The starting design was a 74-residue minibinder with three helices, set against a largely hydrophobic helix of a flavodoxin-like domain-containing protein from Candidatus Woesearchaeota. Nothing here was measured: every structure and effect is a prediction.

Target sequence: MKTLVVFYSMTGMTKEIAVHISEKLDCDIEEIFDVKTRKGILGFIKSGFESVFRIMPKIKETGLNPENYGLIIIGTPVWAGNMASPVRTYLFQNNEKLDKVAFFCTMQGNDNKKIFLEMERVSESEPLACLALTDSEIKQEKHIKKVKEFIKKIKDSGKR

Starting design: MMDEHTRMLLEFLRENGDLLEEDEEAFREGFREFAEKLAEKYAPYFDGPEDYDEEFEEFFEESFGRAKSYLKSQ

The two are predicted to dock like this:
């Protein structure tokens, strides 16, 4: 199944997991980029507010068309229990172009999995698998087994 | 770090949101003070912009409008 990993990353943690998955699947990968900068203290505060207010900010045009893929794996950092606002834009803009999806997120603490319900709602697609990783797990390299299990679940569910 | 200020935003809106219908100018002033306190809290972690006062006003006007829309949708 032709696969694309698409992700947004602010601190690099989500990017690290996206790269790892793309290497394990030997698939295409694309990063979502903001049109407007989020630098500085006001950019930081604004980013959190956007997550709470469920804003869909403008993102740069992506180079890879999700219609060309049978599976899209979407990665996001957790912002206040929710997806990053650029990921919300991507899912909303492309929800009619998505076939099969899977989701992953990176977070600083142990959070609930309500983020994946919101991603499912916005993408209008039920995920084959979901993976939540903490920054601590990634720094301690405890994520490798969890990523392997995530990929196995995707492959098992996709055979139907 | 981002989880903290978004929890504070939700708390502010829960505690003060009803004021929007009763006295919008009072709500606006409270939201400004809240945003100023957030900026003060996180200032040690960032370099300040050269045009802070102008950038803050732009940020505030945008965020205040979004806060009003959010509360109306509740």

The binder's first helix lay along target Phe44, Ile45, Gly48, Phe49, Val52 and Phe53, also reaching Trp79 and Ala80 in a target loop. Its second helix and the following loop covered target Gly40, Ile41, Phe44, Ile45 and Phe49. Its third helix ran from target Leu42 to Ile55, with salt bridges from binder Glu62 to target Lys46 and binder Arg66 to target Glu50. Each round made replacements in the binder and was compared with the incumbent, the best design so far.

In round 1, Phe59Leu was predicted to be deleterious. In the third helix, Phe59 had spanned target Leu42, Ile45, Lys46 and Phe49, whereas leucine reached only Ile45 and Lys46. Binder Pro49 picked up Leu42, but the Arg66 salt bridge and some first-helix packing disappeared. Leucine was probably too small for this patch.

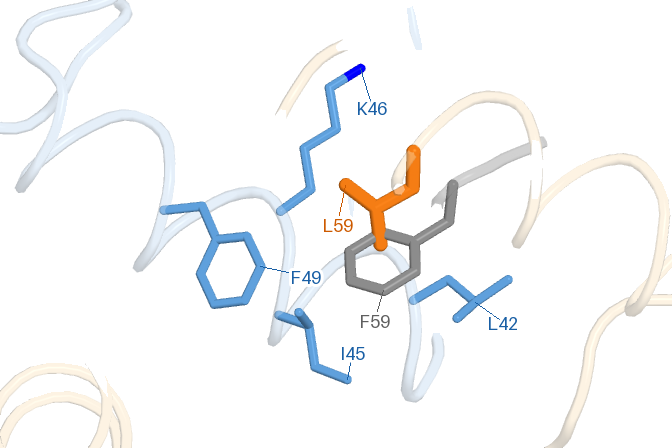
Phe59Leu beside target Leu42, Ile45, Lys46 and Phe49, with the old side chain gray, the new one orange and the target's residues blue. Only one of the repeated predictions is pictured each time, with dashes for its possible hydrogen bonds; only those that persist from model to model count as bonds in the text.

Round 2 paired Met1Ile with Phe56Gly, for a large predicted loss. The N-terminal residue still touched target Phe44 but lost its backbone hydrogen bond to target Gln108. Glycine in the third helix hardly reached target Leu42, which Phe56 had covered. Lost packing and a looser helix are plausible causes, though neither replacement was tested alone.

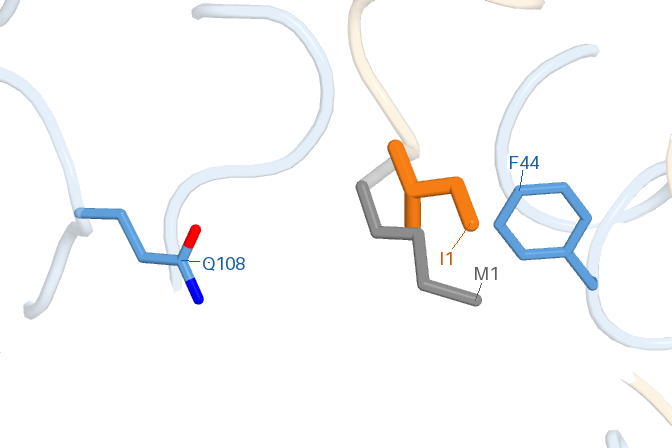
Met1Ile with target Phe44 and Gln108.

Ser63Gly, in round 3, was expected to hurt. Serine had rested against target Phe49, while glycine only grazed target Phe53. Even this small side chain seemed to contribute, and glycine may also have made the third helix less stable.

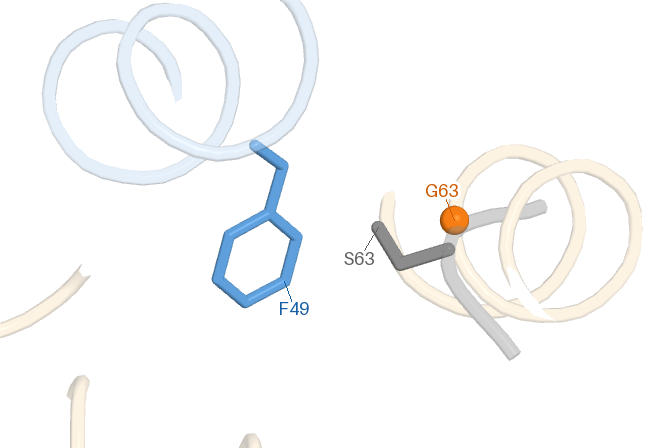
Ser63Gly with target Phe49.

Round 4 tried Tyr42Phe, a predicted gain that became the incumbent. Both rings packed from the second helix against target Ile41 and Phe44. The unchanged contacts do not explain the gain, though dropping a hydroxyl may suit such nonpolar neighbours.

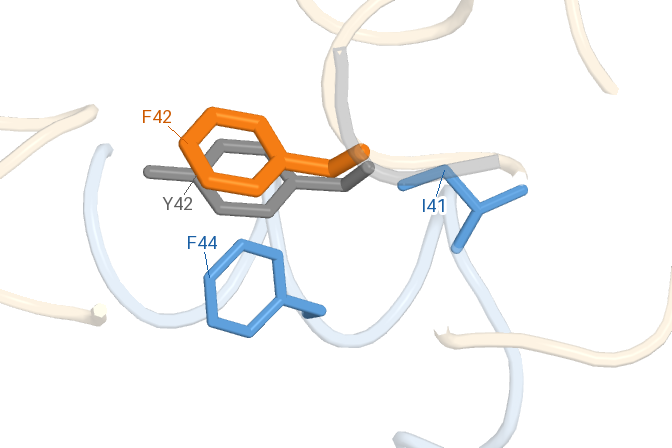
Tyr42Phe with target Ile41 and Phe44.

In round 5, Ser63Pro was predicted to be very harmful. Where serine had met target Phe49, there was now no reliable binding arrangement to inspect. Proline cannot donate a backbone hydrogen bond and probably disrupted the third helix.

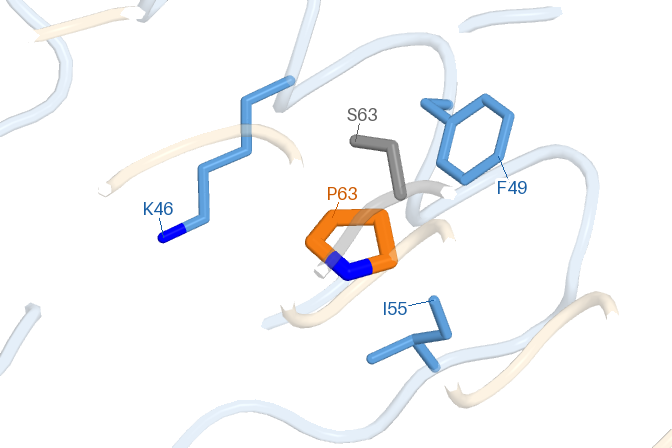
Ser63Pro with target Lys46, Phe49 and Ile55.

Arg66Gln was predicted to be neutral in round 6 and was not kept. Glutamine gave up the salt bridge and packing with target Glu50 but stayed against target Phe53 and Ile55. Elsewhere, binder Phe31 reached target Phe49, and binder His5 lost its hydrogen bond to the backbone of target Phe44. The exposed charge pair appeared dispensable.

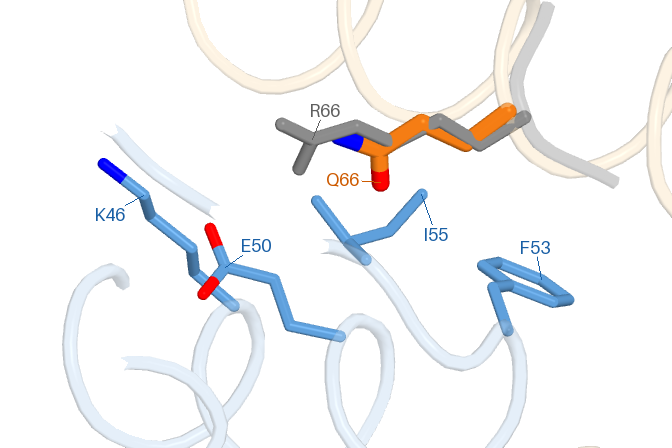
Arg66Gln with target Lys46, Glu50, Phe53 and Ile55.

Round 7 combined Phe34Tyr and Arg66Pro, which together were expected to hurt badly. Tyrosine in the second helix lost the contact Phe34 had with target Phe49, although binder Phe31 gained one. Proline kept only target Ile55, and several first-helix contacts vanished. A distorted third helix or an ill-placed hydroxyl could each have contributed.

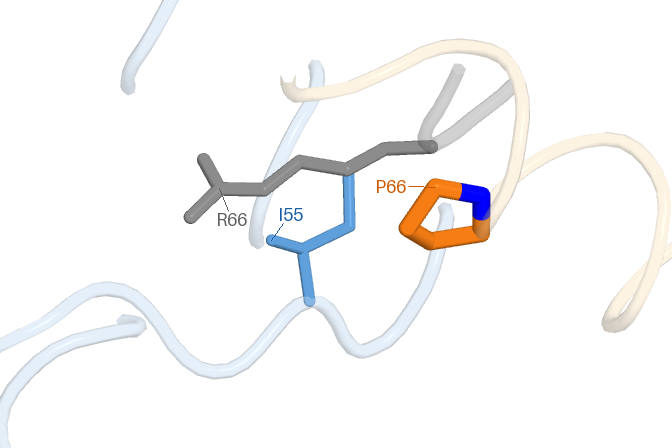
Arg66Pro with target Ile55, the old binder laid onto the new pose.

Round 8 brought Thr6Ala together with Arg66Gln for a predicted gain, and both entered the incumbent. In the first helix, threonine had touched target Gly48, Val52 and Ala80, while alanine touched only Ala80. The other contact changes repeated round 6. Since Arg66Gln alone had been neutral, Thr6Ala was the likely source of the gain. Fewer contacts do not explain it, but alanine favors helices and may fit this spot more easily.

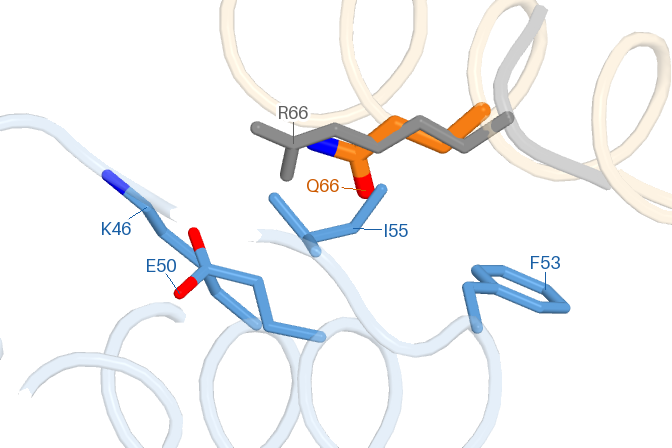
Arg66Gln with target Lys46, Glu50, Phe53 and Ile55.

Asp47Pro, in round 9, was predicted to be harmless but no improvement, so the incumbent stayed. Neither residue made lasting contact with the target. This position lies in a binder loop, where proline is often easier to accommodate than in a helix.

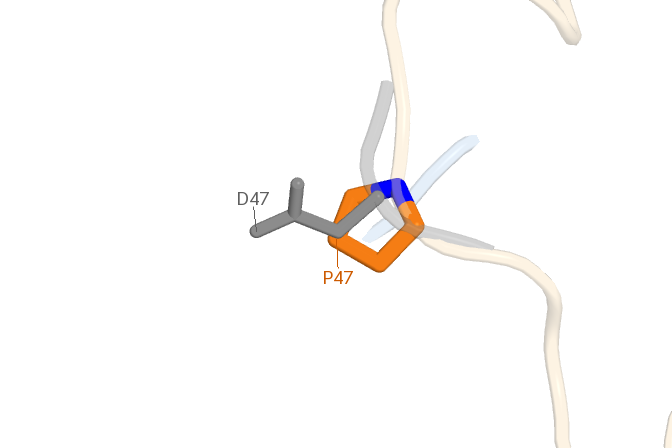
Asp47Pro, with no target residue near enough to be drawn.

For Phe46Glu with Phe59Pro, round 10 returned a large predicted loss. Binder Phe46 had covered target Gly40, Ile41 and Phe44 from its loop, and Phe59 had covered the patch around target Ile45. The variant could not be placed on the target with confidence. It had lost both rings while adding a charge and a helical proline, and these effects could not be separated.

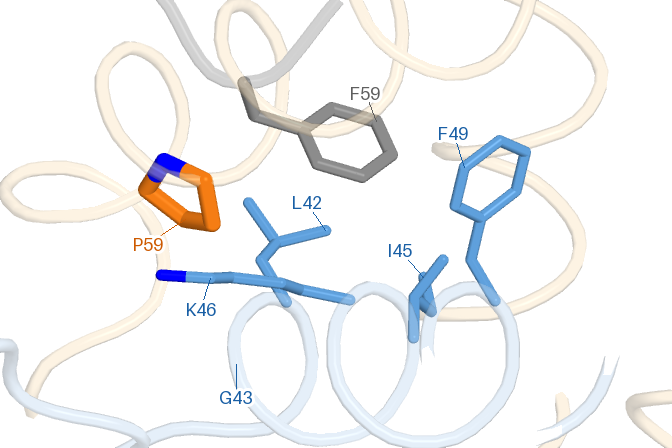
Phe59Pro with target Leu42, Gly43, Ile45, Lys46 and Phe49.

In round 11, His5Tyr with Tyr70Met was predicted to be strongly deleterious. In the first helix, tyrosine kept histidine's packing on target Phe44, Ile45 and Gly48 and its hydrogen bond to the Ile45 backbone, but lost target Phe49. In the third helix, methionine retained target Phe53 and added target Arg54. These modest shifts do not account for so large a loss or show which replacement caused it.

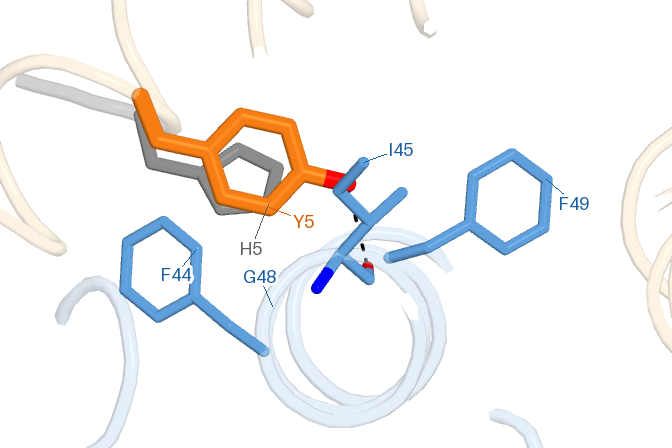
His5Tyr with target Phe44, Ile45, Gly48 and Phe49.

Phe59Glu was expected to hurt in round 12. Glutamate abandoned target Leu42, Ile45 and Phe49 and only brushed target Lys46, with no salt bridge despite the opposite charges. Binder Glu55 moved against Leu42. As with leucine, the loss suggested that this site needs a broad nonpolar side chain.

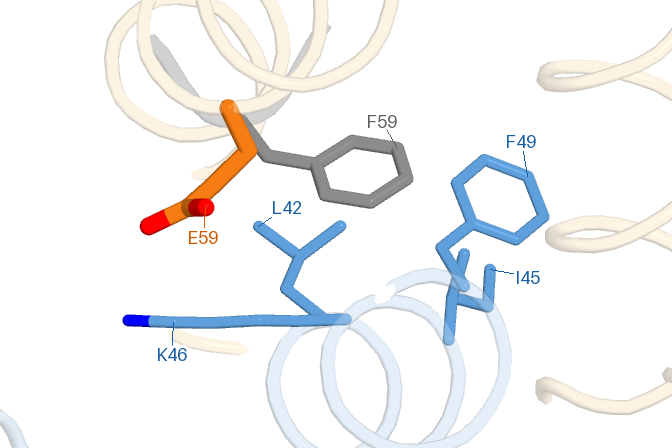
Phe59Glu with target Leu42, Ile45, Lys46 and Phe49.

Round 13 tested His5Leu, which was predicted to be beneficial and joined the incumbent. Leucine preserved the packing on target Phe44, Ile45, Gly48 and Phe49 while giving up the hydrogen bond to the Ile45 backbone. A nonpolar, helix-friendly side chain apparently suited this greasy surface better than a polar ring.

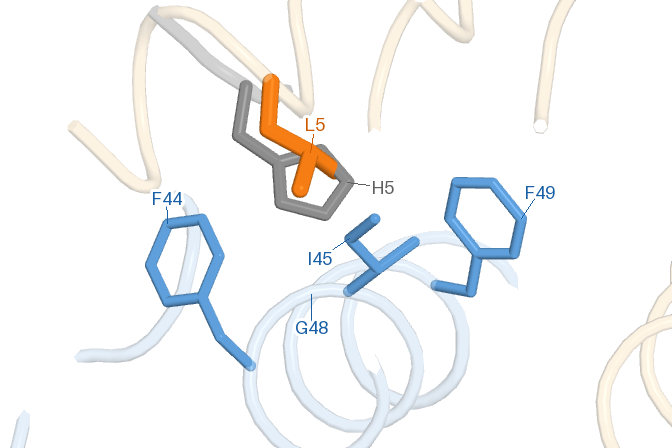
His5Leu with target Phe44, Ile45, Gly48 and Phe49.

With Leu9Phe, round 14 produced a large predicted loss. This first-helix position still met target Phe49, Val52 and Phe53, but binder Phe34 lost its contact with Phe49, while binder Glu62 gained a salt bridge to target Lys46. The bigger ring may have crowded the packing around Phe49.

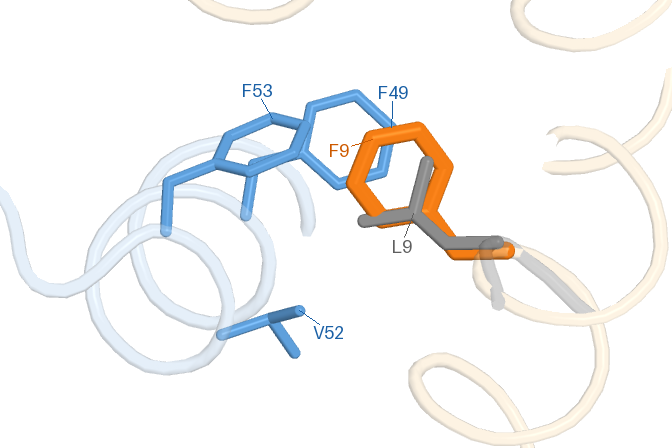
Leu9Phe with target Phe49, Val52 and Phe53.

Leu9Met, in round 15, was predicted to be harmful. Methionine touched the same target Phe49, Val52 and Phe53, so the contacts offer no explanation. Taken with Leu9Phe, the result suggested that leucine's compact, branched shape mattered beyond hydrophobicity alone.

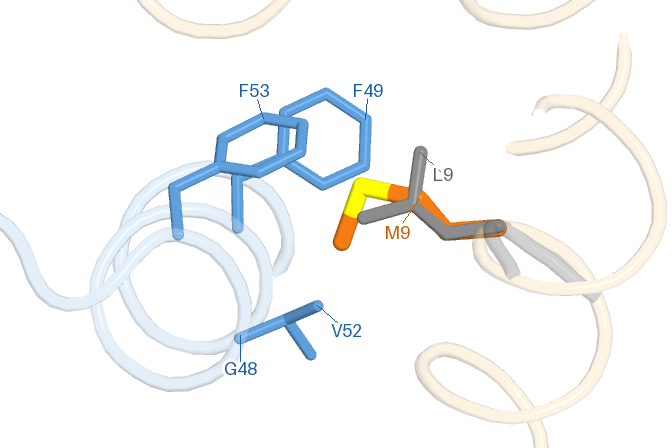
Leu9Met with target Gly48, Phe49, Val52 and Phe53.

In round 16, Gln66Val was expected to hurt. Both residues lay against target Phe53 and Ile55, leaving the cause unclear from contacts. Valine branches close to the backbone and may have suited the third helix less well than arginine or glutamine.

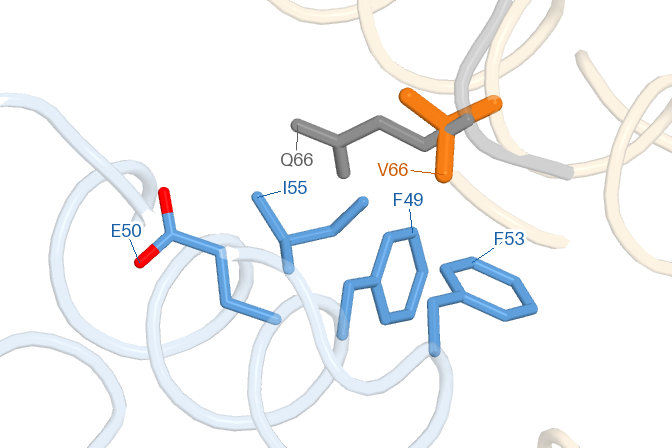
Gln66Val with target Phe49, Glu50, Phe53 and Ile55.

The best design was the incumbent from round 13, carrying His5Leu, Thr6Ala, Tyr42Phe and Arg66Gln. It represented a large predicted gain over the start, with a confidently modelled interface.

Final design: MMDELARMLLEFLRENGDLLEEDEEAFREGFREFAEKLAEKFAPYFDGPEDYDEEFEEFFEESFGQAKSYLKSQ

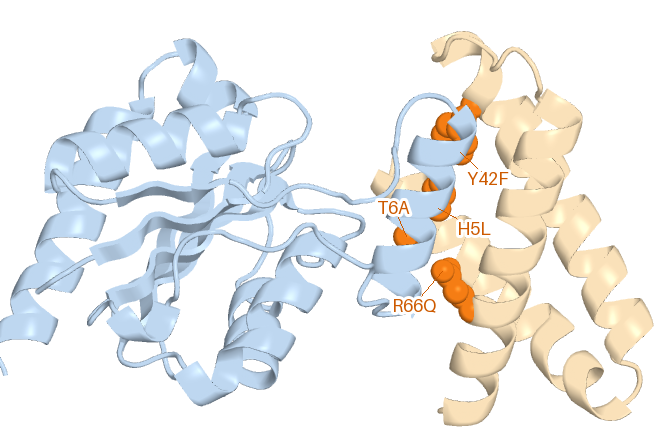
The final complex, with the target pale blue, the binder pale orange and side chains that differ from the start as orange spheres.

The predictions favored close nonpolar packing along the target helix from Ile41 to Phe53, especially around Phe44, Ile45 and Phe49. On the binder, that meant leucine at 5 and 9, a small alanine at 6, phenylalanine at 42 and 59, and serine retained at 63. Position 66 accepted a long side chain, arginine or glutamine, against target Phe53 and Ile55. Binder Phe34, Phe46, Phe56 and Tyr70 also lined the interface, but were changed only in losing pairs, so their individual importance remained uncertain.

The predictions disfavored shrinking or charging position 59, putting phenylalanine or methionine at 9, and placing glycine, proline or valine at the third-helix sites where they were tried. The salt bridge to target Glu50 and the hydrogen bonds from binder position 5 could be given up, suggesting that hydrophobic fit on intact helices mattered more.